Student: The target is a phage tail tube protein. Where does this 65-residue minibinder sit on it?

Target sequence: MAESKNNIITHGLSGKVGDLIVFSQRNGKTIVSKAPRDKTGEDSQKQKDHKRKFQKATLYAKSVINDPVQKELYSAAADTSRGMSTYNVAVADLLNAPDIETLDLSAYTGNIGDVIKIIVLDDFAVKEVTVKIENADGTLVEEGSAIDSGFEWIYTATASNTDLSGDKITIKATDNPANLTEMNQTL

Starting binder: SELERALREWDRALREYNRVQREFEARGVDKDSDEYILTMYRLALRFARARKRYKRAKMREELAQ

Computed backbone of the complex, before any changes:
């Protein structure tokens, strides 16, 4: 006995996936699914990368569910009124690296106590923001963590820097699953 | 407004993800198959990006006050 094959959801979604249809048997029912694409093309490598990313996200989300501390953190971000489960928040968080929206260097003049302001956005939460300042020749001036002040992350300079010309400022932002986003700016 | 557009896209993306996931599970689609994985990846990316778009729009409205 055939199940309804016309209700396969991938037809509504297939504009991006392709039109191959596979029939299989499971528990006496015909299951309709998309067949794998040919793995010999350039798109096959992109598909392999996408599969690995999704599998990593699902494994991460499972680990969140099994860890009471992580589960509580992600459950606070869940929205069951919109159908967003703890699992879905964790999947989304793994798939979304942080975005460094702005880097405000206007108050940094090389003096101890000068502030650097950074706005970082993430799907769930930004865990850490670090600032590294290097001289033009690559030698280190300072490196440390910014402090979350609500809307902005604030880094307060701890070292004198007498020659700003050609210096490199590197910002690194991480989220809970350890996705990393980096931004560089030369003075 | 961009906040309203972002919220609508977030709602749409999440409903589509949940609907497709339920359909695949009800039909017993192999979770290790390329069709399941690649379809669910694309839908997960869509709702993850929609959620971030919404959070960005909300942040920008608060900064404009």
């Amino acid at each position: 006995m055939a199940e309804s094959k016309n209700n396969i959801i991938t037809h509504g979604l297939s504009g991006k996936v392709g039109d191959l249809i596979v029939f299989s048997q499971r528990n006496g029912k015909t299951i309709v699914s998309k067949a794998p694409r040919d793995k010999t093309g350039e798109d096959s490598q992109k598909q392999k990368d996408h599969k690995r990313k999704f599998q990593k996200a699902t494994l991460y989300a499972k680990s969140v569910i099994n860890d009471p501390v992580q589960k509580e953190l992600y459950s606070a971000a869940a929205d069951t009124s919109r159908g967003m489960s703890t699992y879905n928040v964790a999947v989304a968080d793994l798939l979304n690296a942080p975005d460094i929206e702005t880097l405000d260097l206007s108050a940094y003049t090389g003096n101890i106590g000068d502030v650097i302001k950074i706005i970082v956005l993430d799907d769930f939460a930004v865990k850490e923001v670090t600032v590294k300042i290097e001289n033009a020749d690559g030698t280190l001036v300072e490196e440390g963590s910014a402090i979350d002040s609500g809307f902005e992350w604030i880094y307060t300079a701890t070292a004198s820097n007498t020659d700003l010309s050609g210096d490199k400022i590197t910002i690194k932002a991480t989220d809970n699953p350890a996705n990393l986003t980096e931004m560089n700016q030369t003075l | 407004s961009e906040l309203e557009r972002a919220l609508r896209e977030w709602d749409r993306a999440l409903r589509e993800y949940n609907r497709v996931q339920r359909e695949f599970e009800a039909r017993g689609v192999d979770k290790d198959s390329d069709e399941y994985i690649l379809t669910m990846y694309r839908l997960a990316l869509r709702f993850a990006r929609a959620r971030k778009r919404y959070k960005r729009a909300k942040m920008r409205e608060e900064l404009a006050q």

Tutor: Its two helices lie across a helical patch of the target that includes K51, F54, R82, A92 and L95, and reach the strands carrying D99, E101, I119 and L121. All structures and binding effects here are computed and would need experimental confirmation.

Student: Taking the starting design as the baseline, would D11K with D34A hurt the binder's grip?

Tutor: Yes, it is predicted to weaken binding. The binder's D11 and D34 form salt bridges with the target's R82 and K51, and both bridges disappear. Removing acids opposite positive residues probably explains the loss, though their shares cannot be separated.

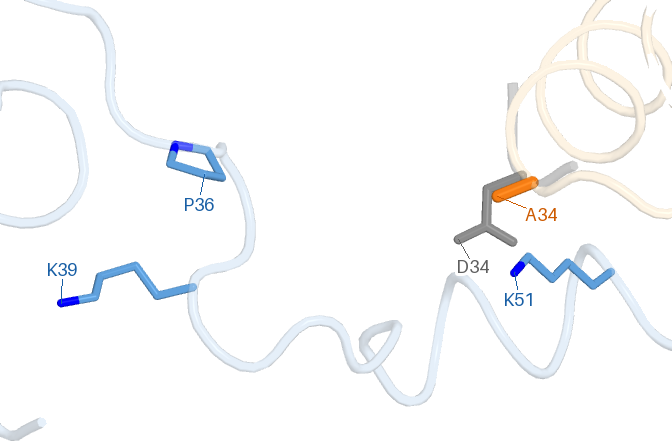
D34A near the target's P36, K39 and K51, with the old side chain gray, the new one orange and target residues blue. In every panel, a dashed line is a polar contact in that particular model; the discussion ignores those that don't recur across predictions.

Student: Do D11Y, A44M and K55N make this a weaker binder?

Tutor: Yes, weaker in the prediction. M44 reaches the target's N88, V91, A92 and L95, gaining contact over alanine. But Y11 trades the salt bridge to R82 for a hydrogen bond and packing, and N55 loses lysine's contacts with the target's D123 and F124 backbone. Those losses may outweigh the gain.

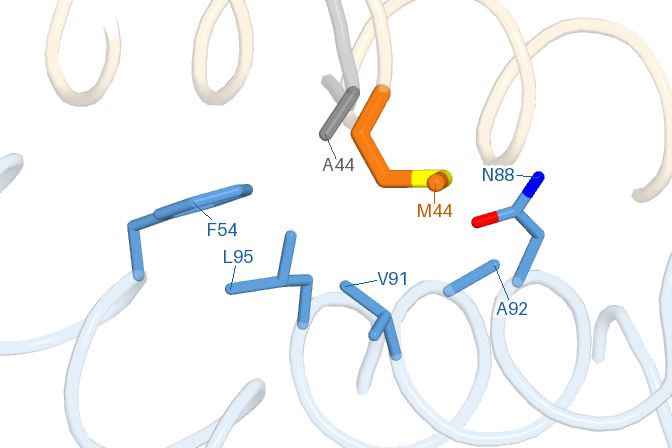
A44M beside the target's F54, N88, V91, A92 and L95.

Student: Which way does binding move with D11E, V29N and R60K?

Tutor: No real change is predicted. E11 keeps the bridge to the target's R82, suggesting that either acid serves. Binder position 29 stays off the interface, and K60 drops arginine's bridge to the target's E101 at no evident net cost.

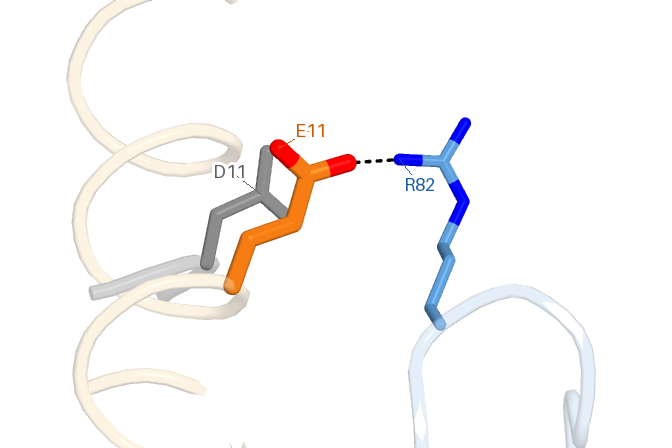
D11E and the target's R82.

Student: What is your verdict on M40S with K52E: a help, a hindrance or neither?

Tutor: A predicted hindrance. S40 still touches the target's F54. The binder's K52, however, forms a salt bridge with the target's D99 and a hydrogen bond to the A97 backbone. Glutamate instead puts negative charge near D99 and D123, so repulsion is the likely problem.

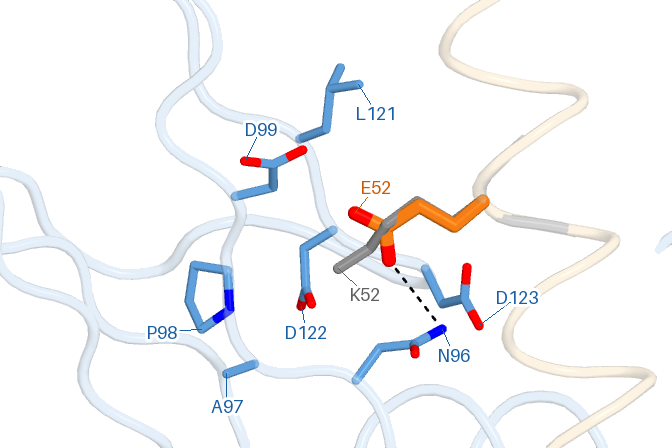
K52E near the target's A97, D99, L121, D122 and D123.

Student: Would L7Y, G28A and A44V loosen the grip?

Tutor: No, modelled binding holds steady. Y7 gains a hydrogen bond and packing with the target's R82, and V44 rests on its V91, A92 and L95, where the original residues only graze the surface. A28 stays clear. The added contacts bring no evident benefit, so the baseline stands.

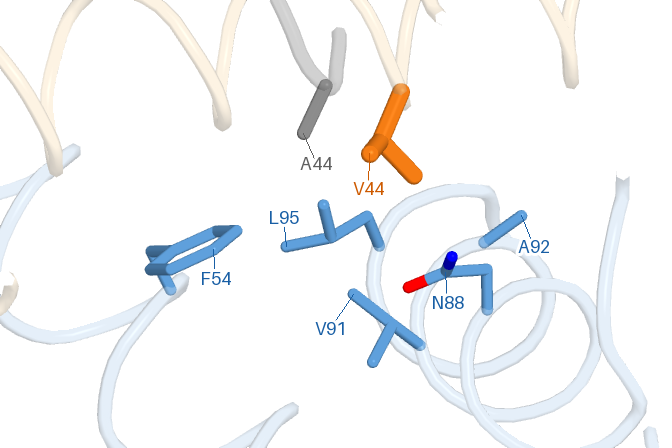
A44V among the target's F54, V91, A92 and L95.

Student: Is the F24M, R42H mutant a weaker binder?

Tutor: No, predicted binding is about the same. Neither original residue has a lasting contact. The binder shifts and H42 meets the target's V17, while M24 remains away from the interface.

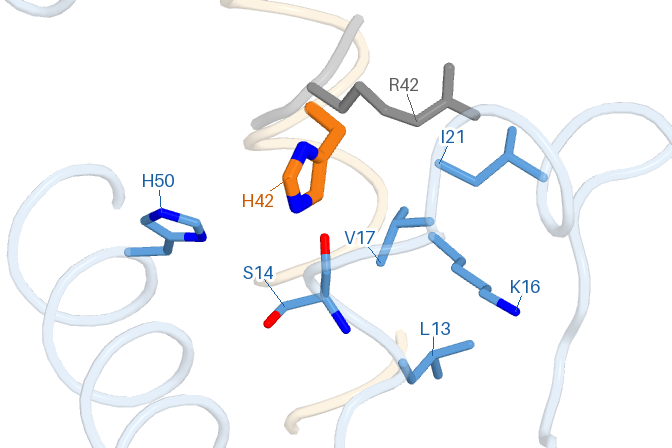
R42H near the target's K16, V17, I21 and H50.

Student: In which direction do V20A and R42Y take binding?

Tutor: Neither up nor down, by prediction. Binder position 20 makes no steady contact either way. Y42 also finds the target's V17 as the binder moves, and the bridge from the binder's R60 to E101 goes. Reaching V17 seems to offer little.

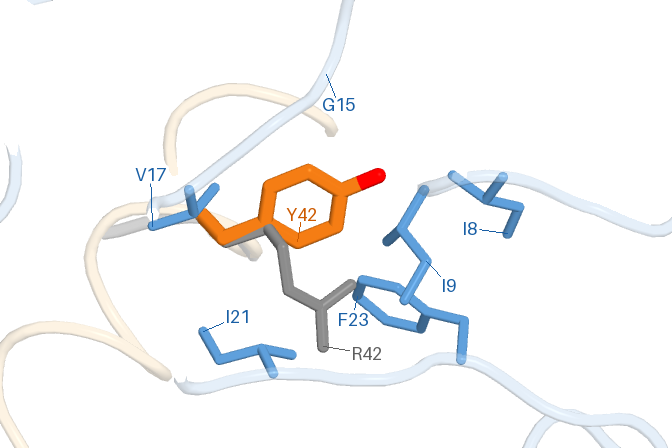
R42Y near the target's V17, I21 and F23, with the old binder laid onto the new pose.

Student: How would you judge R42M, F47W and E62D?

Tutor: As a hindrance to modelled binding. M42 picks up the target's F23, and W47 adds N88 to phenylalanine's contacts with M84 and A92. The shorter D62 loses the target's F151, and the binder's L45 leaves L95. The larger ring may disturb the fit, but no mutation is isolated here.

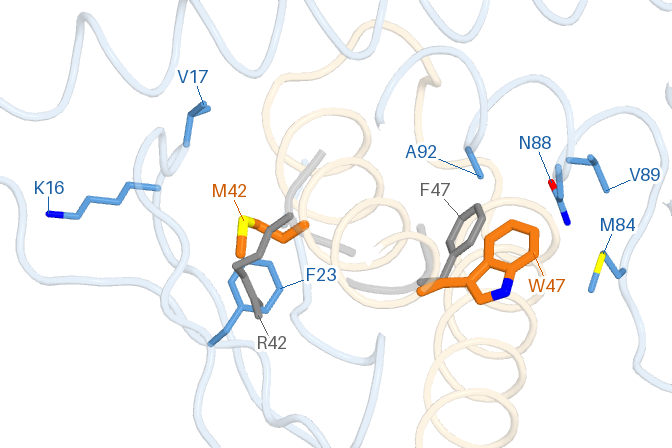
F47W and R42M with the target's V17, F23, M84, N88 and A92.

Student: Would E23K with E35K hurt the hold on the target?

Tutor: No, it is expected to stay level. Neither binder position has a steady target contact before or after, which probably explains why reversing both charges is tolerated.

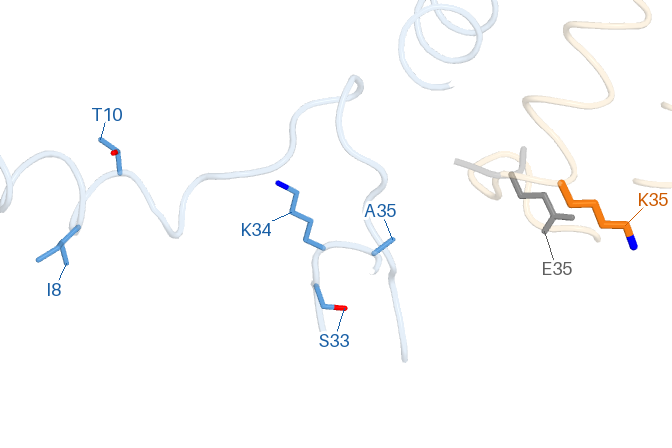
E35K near the target's I8, T10, S33 and K34.

Student: Do L14D and Y41V weaken binding?

Tutor: Yes, according to the prediction. The binder's Y41 lies against the target's H50, K53, F54 and L95, and valine keeps only H50 and F54. In a shifted pose, D14 gives up leucine's contact with R82 and hydrogen-bonds to the target's N88 and S85 backbone. The new polar contacts apparently cannot replace the lost packing.

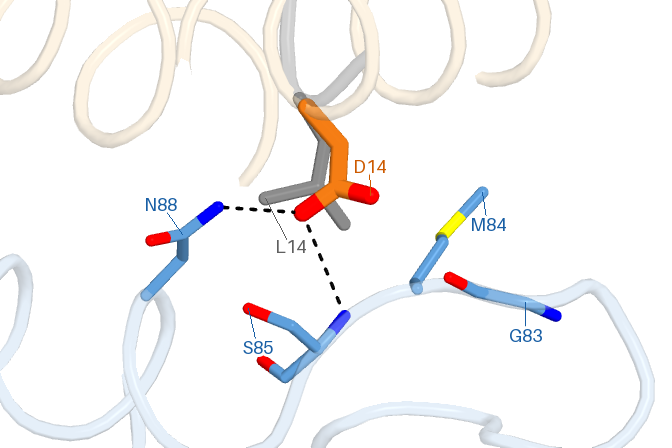
L14D near the target's M84, S85 and N88, with the old binder laid onto the new pose.

Student: Does binding go up or down with E35L and R42S?

Tutor: The prediction shows no clear movement. L35 gains hydrophobic contact with the target's I21 and also meets N6, while S42 only brushes V17 and F23. A few contacts along the binder's second helix fade, perhaps offsetting any gain.

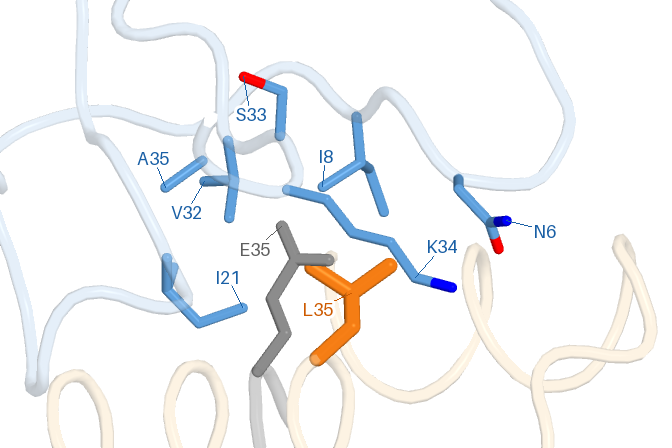
E35L near the target's N6, I8 and I21.

Student: Is E16M with A44W a help, a hindrance or neither?

Tutor: A computed hindrance. Binder position 16 stays off the interface. W44 reaches the target's A92, L95 and N96, but the binder shifts, its F47 and A48 leave A92, and its L45 leaves L95. Since the valine mutant is tolerated, tryptophan is probably too bulky here.

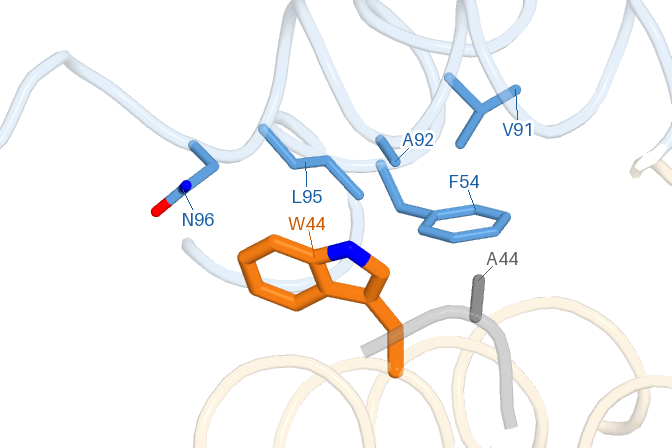
A44W beside the target's F54, A92, L95 and N96.

Student: Would E16L, A44E and K52R hurt the grip?

Tutor: Yes, predicted binding falls sharply, and no reliable pose emerges from which to read contacts. One possibility is that E44 puts a charge against the hydrophobic patch that alanine faces, around the target's V91 and L95. R52 keeps lysine's charge, but its larger end could also contribute.

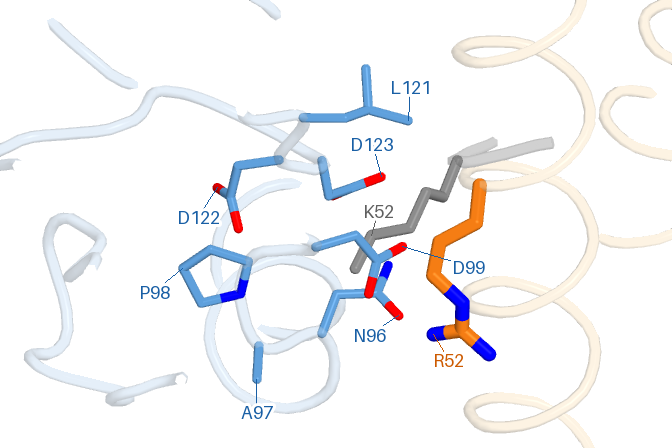
K52R near the target's D99, L121 and D123, with the mutant laid onto the earlier design's pose.

Student: Do Y17F and R27A give a weaker binder?

Tutor: No, modelled binding is essentially unchanged. Without its hydroxyl, binder residue 17 barely reaches the target's N88, but the binder resettles and its L14 takes up contact there. Position 27 stays uninvolved. The tyrosine appears dispensable.

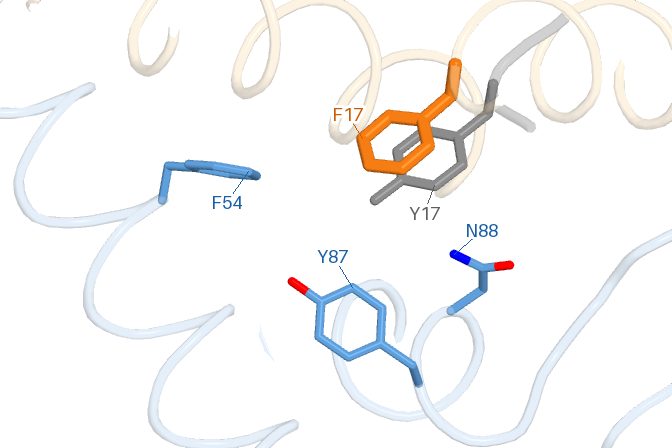
Y17F near the target's F54, Y87 and N88.

Student: Which direction does binding take with R51L and M59F?

Tutor: Upward: predicted binding improves, and this mutant becomes the baseline. L51 loses arginine's hydrogen bond to the target's D123 backbone, but keeps packing on M84 and D123 and adds A92. F59 covers the target's I119, L121 and F151, where methionine reaches only I119. The binder also shifts, bringing its F47 onto V91 and A48 onto L95. Better hydrophobic coverage is a plausible reason, with the credit belonging to the pair.

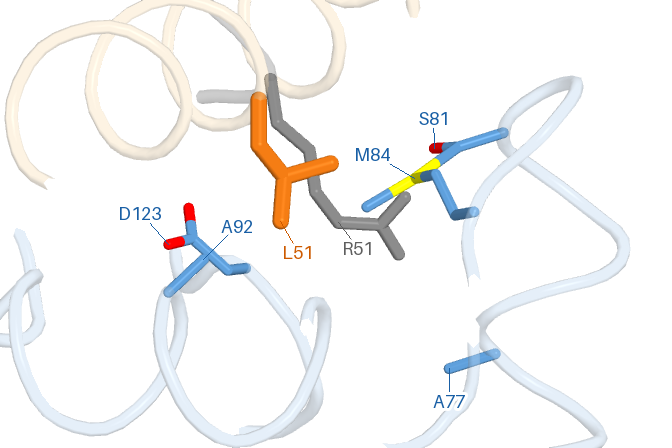
R51L near the target's M84, A92 and D123.

Student: What is the verdict on W10F with K52L?

Tutor: A predicted help, so both mutations join the baseline. Binder residue 10 moves from the target's M84 and N88 to R82 and M84. In the preceding pose, K52 already lacks its bridge to D99 and only rests on N96, so leucine may sacrifice little while adding contact with D122. As the binder shifts, its D11 bridges to R82 and its N18 regains a hydrogen bond to the G83 backbone, which may also help.

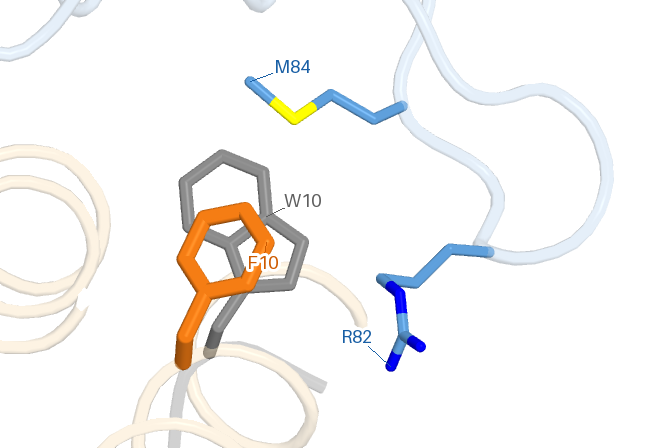
W10F with the target's R82 and M84, the old binder laid onto the new pose.

Student: Would D34Q, A48R and L52E harm the grip?

Tutor: Yes, the predicted loss is large, and the binder has no dependable placement, so explanations are tentative. Q34 removes the charge paired with the target's K51. R48 puts a long side chain where alanine sits close against A92 and N96, and E52 again brings an acid toward the target's aspartates.

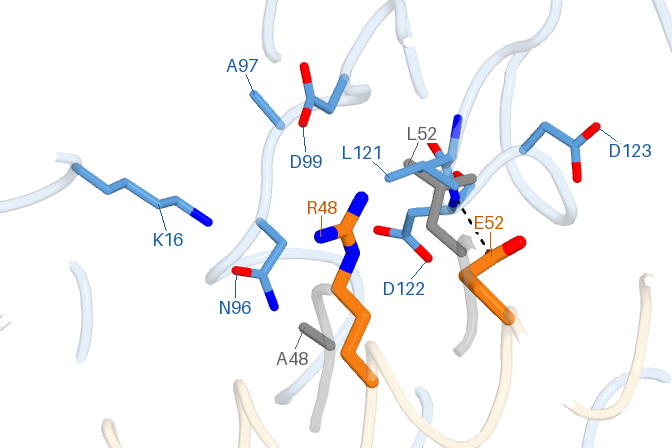
A48R and L52E near the target's N96, D99, D122 and D123.

Student: Do I37L, L45K and R56K make it a weaker binder?

Tutor: No, a stronger one in the prediction, and all three carry forward. K45 hydrogen-bonds to the backbone of the target's L95, which leucine only skims in the baseline. K56 keeps arginine's bridge to D99 and contact with L121, and adds packing on D99. L37 retains the target's K51 and Q55 but leaves F54, which the binder's Y36 now touches. The new hydrogen bond may help, though its effect is not isolated.

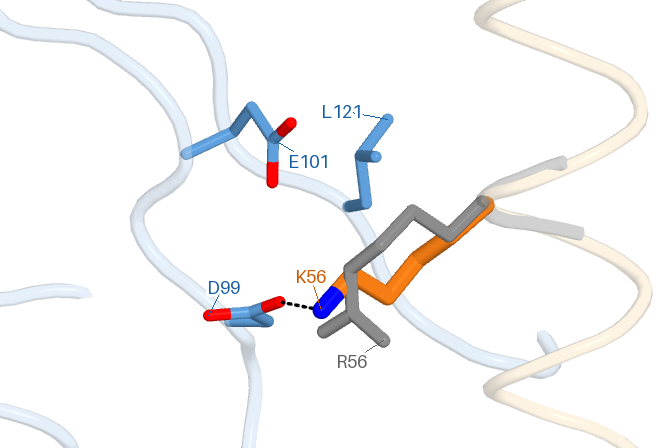
R56K with the target's D99, E101 and L121.

Student: Which design comes out best overall?

Tutor: This last mutant, carrying W10F, I37L, L45K, R51L, K52L, R56K and M59F. It is predicted to bind far better than the start, with a confidently modelled interface.

Final binder: SELERALREFDRALREYNRVQREFEARGVDKDSDEYLLTMYRLAKRFARALLRYKKAKFREELAQ

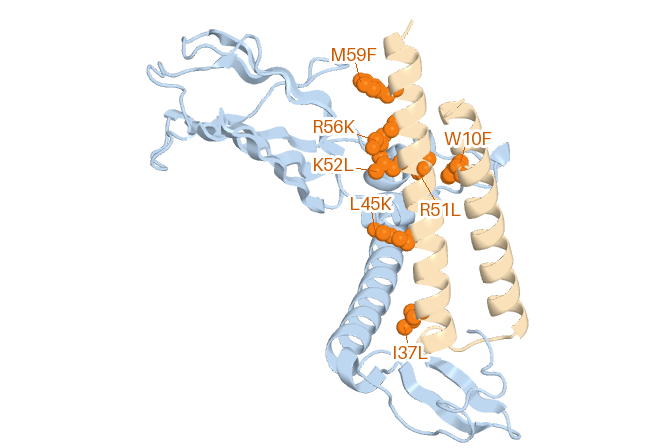
The final complex, with the target pale blue, the binder pale orange and side chains that differ from the start shown as orange spheres.

Student: So what does this target want from a binder?

Tutor: The predictions favor a hydrophobic face with matched charges around it. The binder's F10, L14 and F47 cover the target's M84, its L37, L38 and Y41 lie along the helix bearing K51 and F54, and its F59 spans I119, L121 and F151. Leucines suit binder positions 51 and 52, while small residues at 44 and 48 appear to let the helix sit close.

They also favor acids at binder positions 11 and 34, facing the target's R82 and K51, and lysines at 45 and 56, reaching its L95 backbone and D99. The things to avoid are losing those acids, putting glutamate at 52, placing large or charged residues at 44 or 48, and stripping the packing at 14 and 41. These lessons come from combined mutations, so each is an inference. Extra contacts at the periphery, as at binder positions 35 and 42, bring no predicted gain.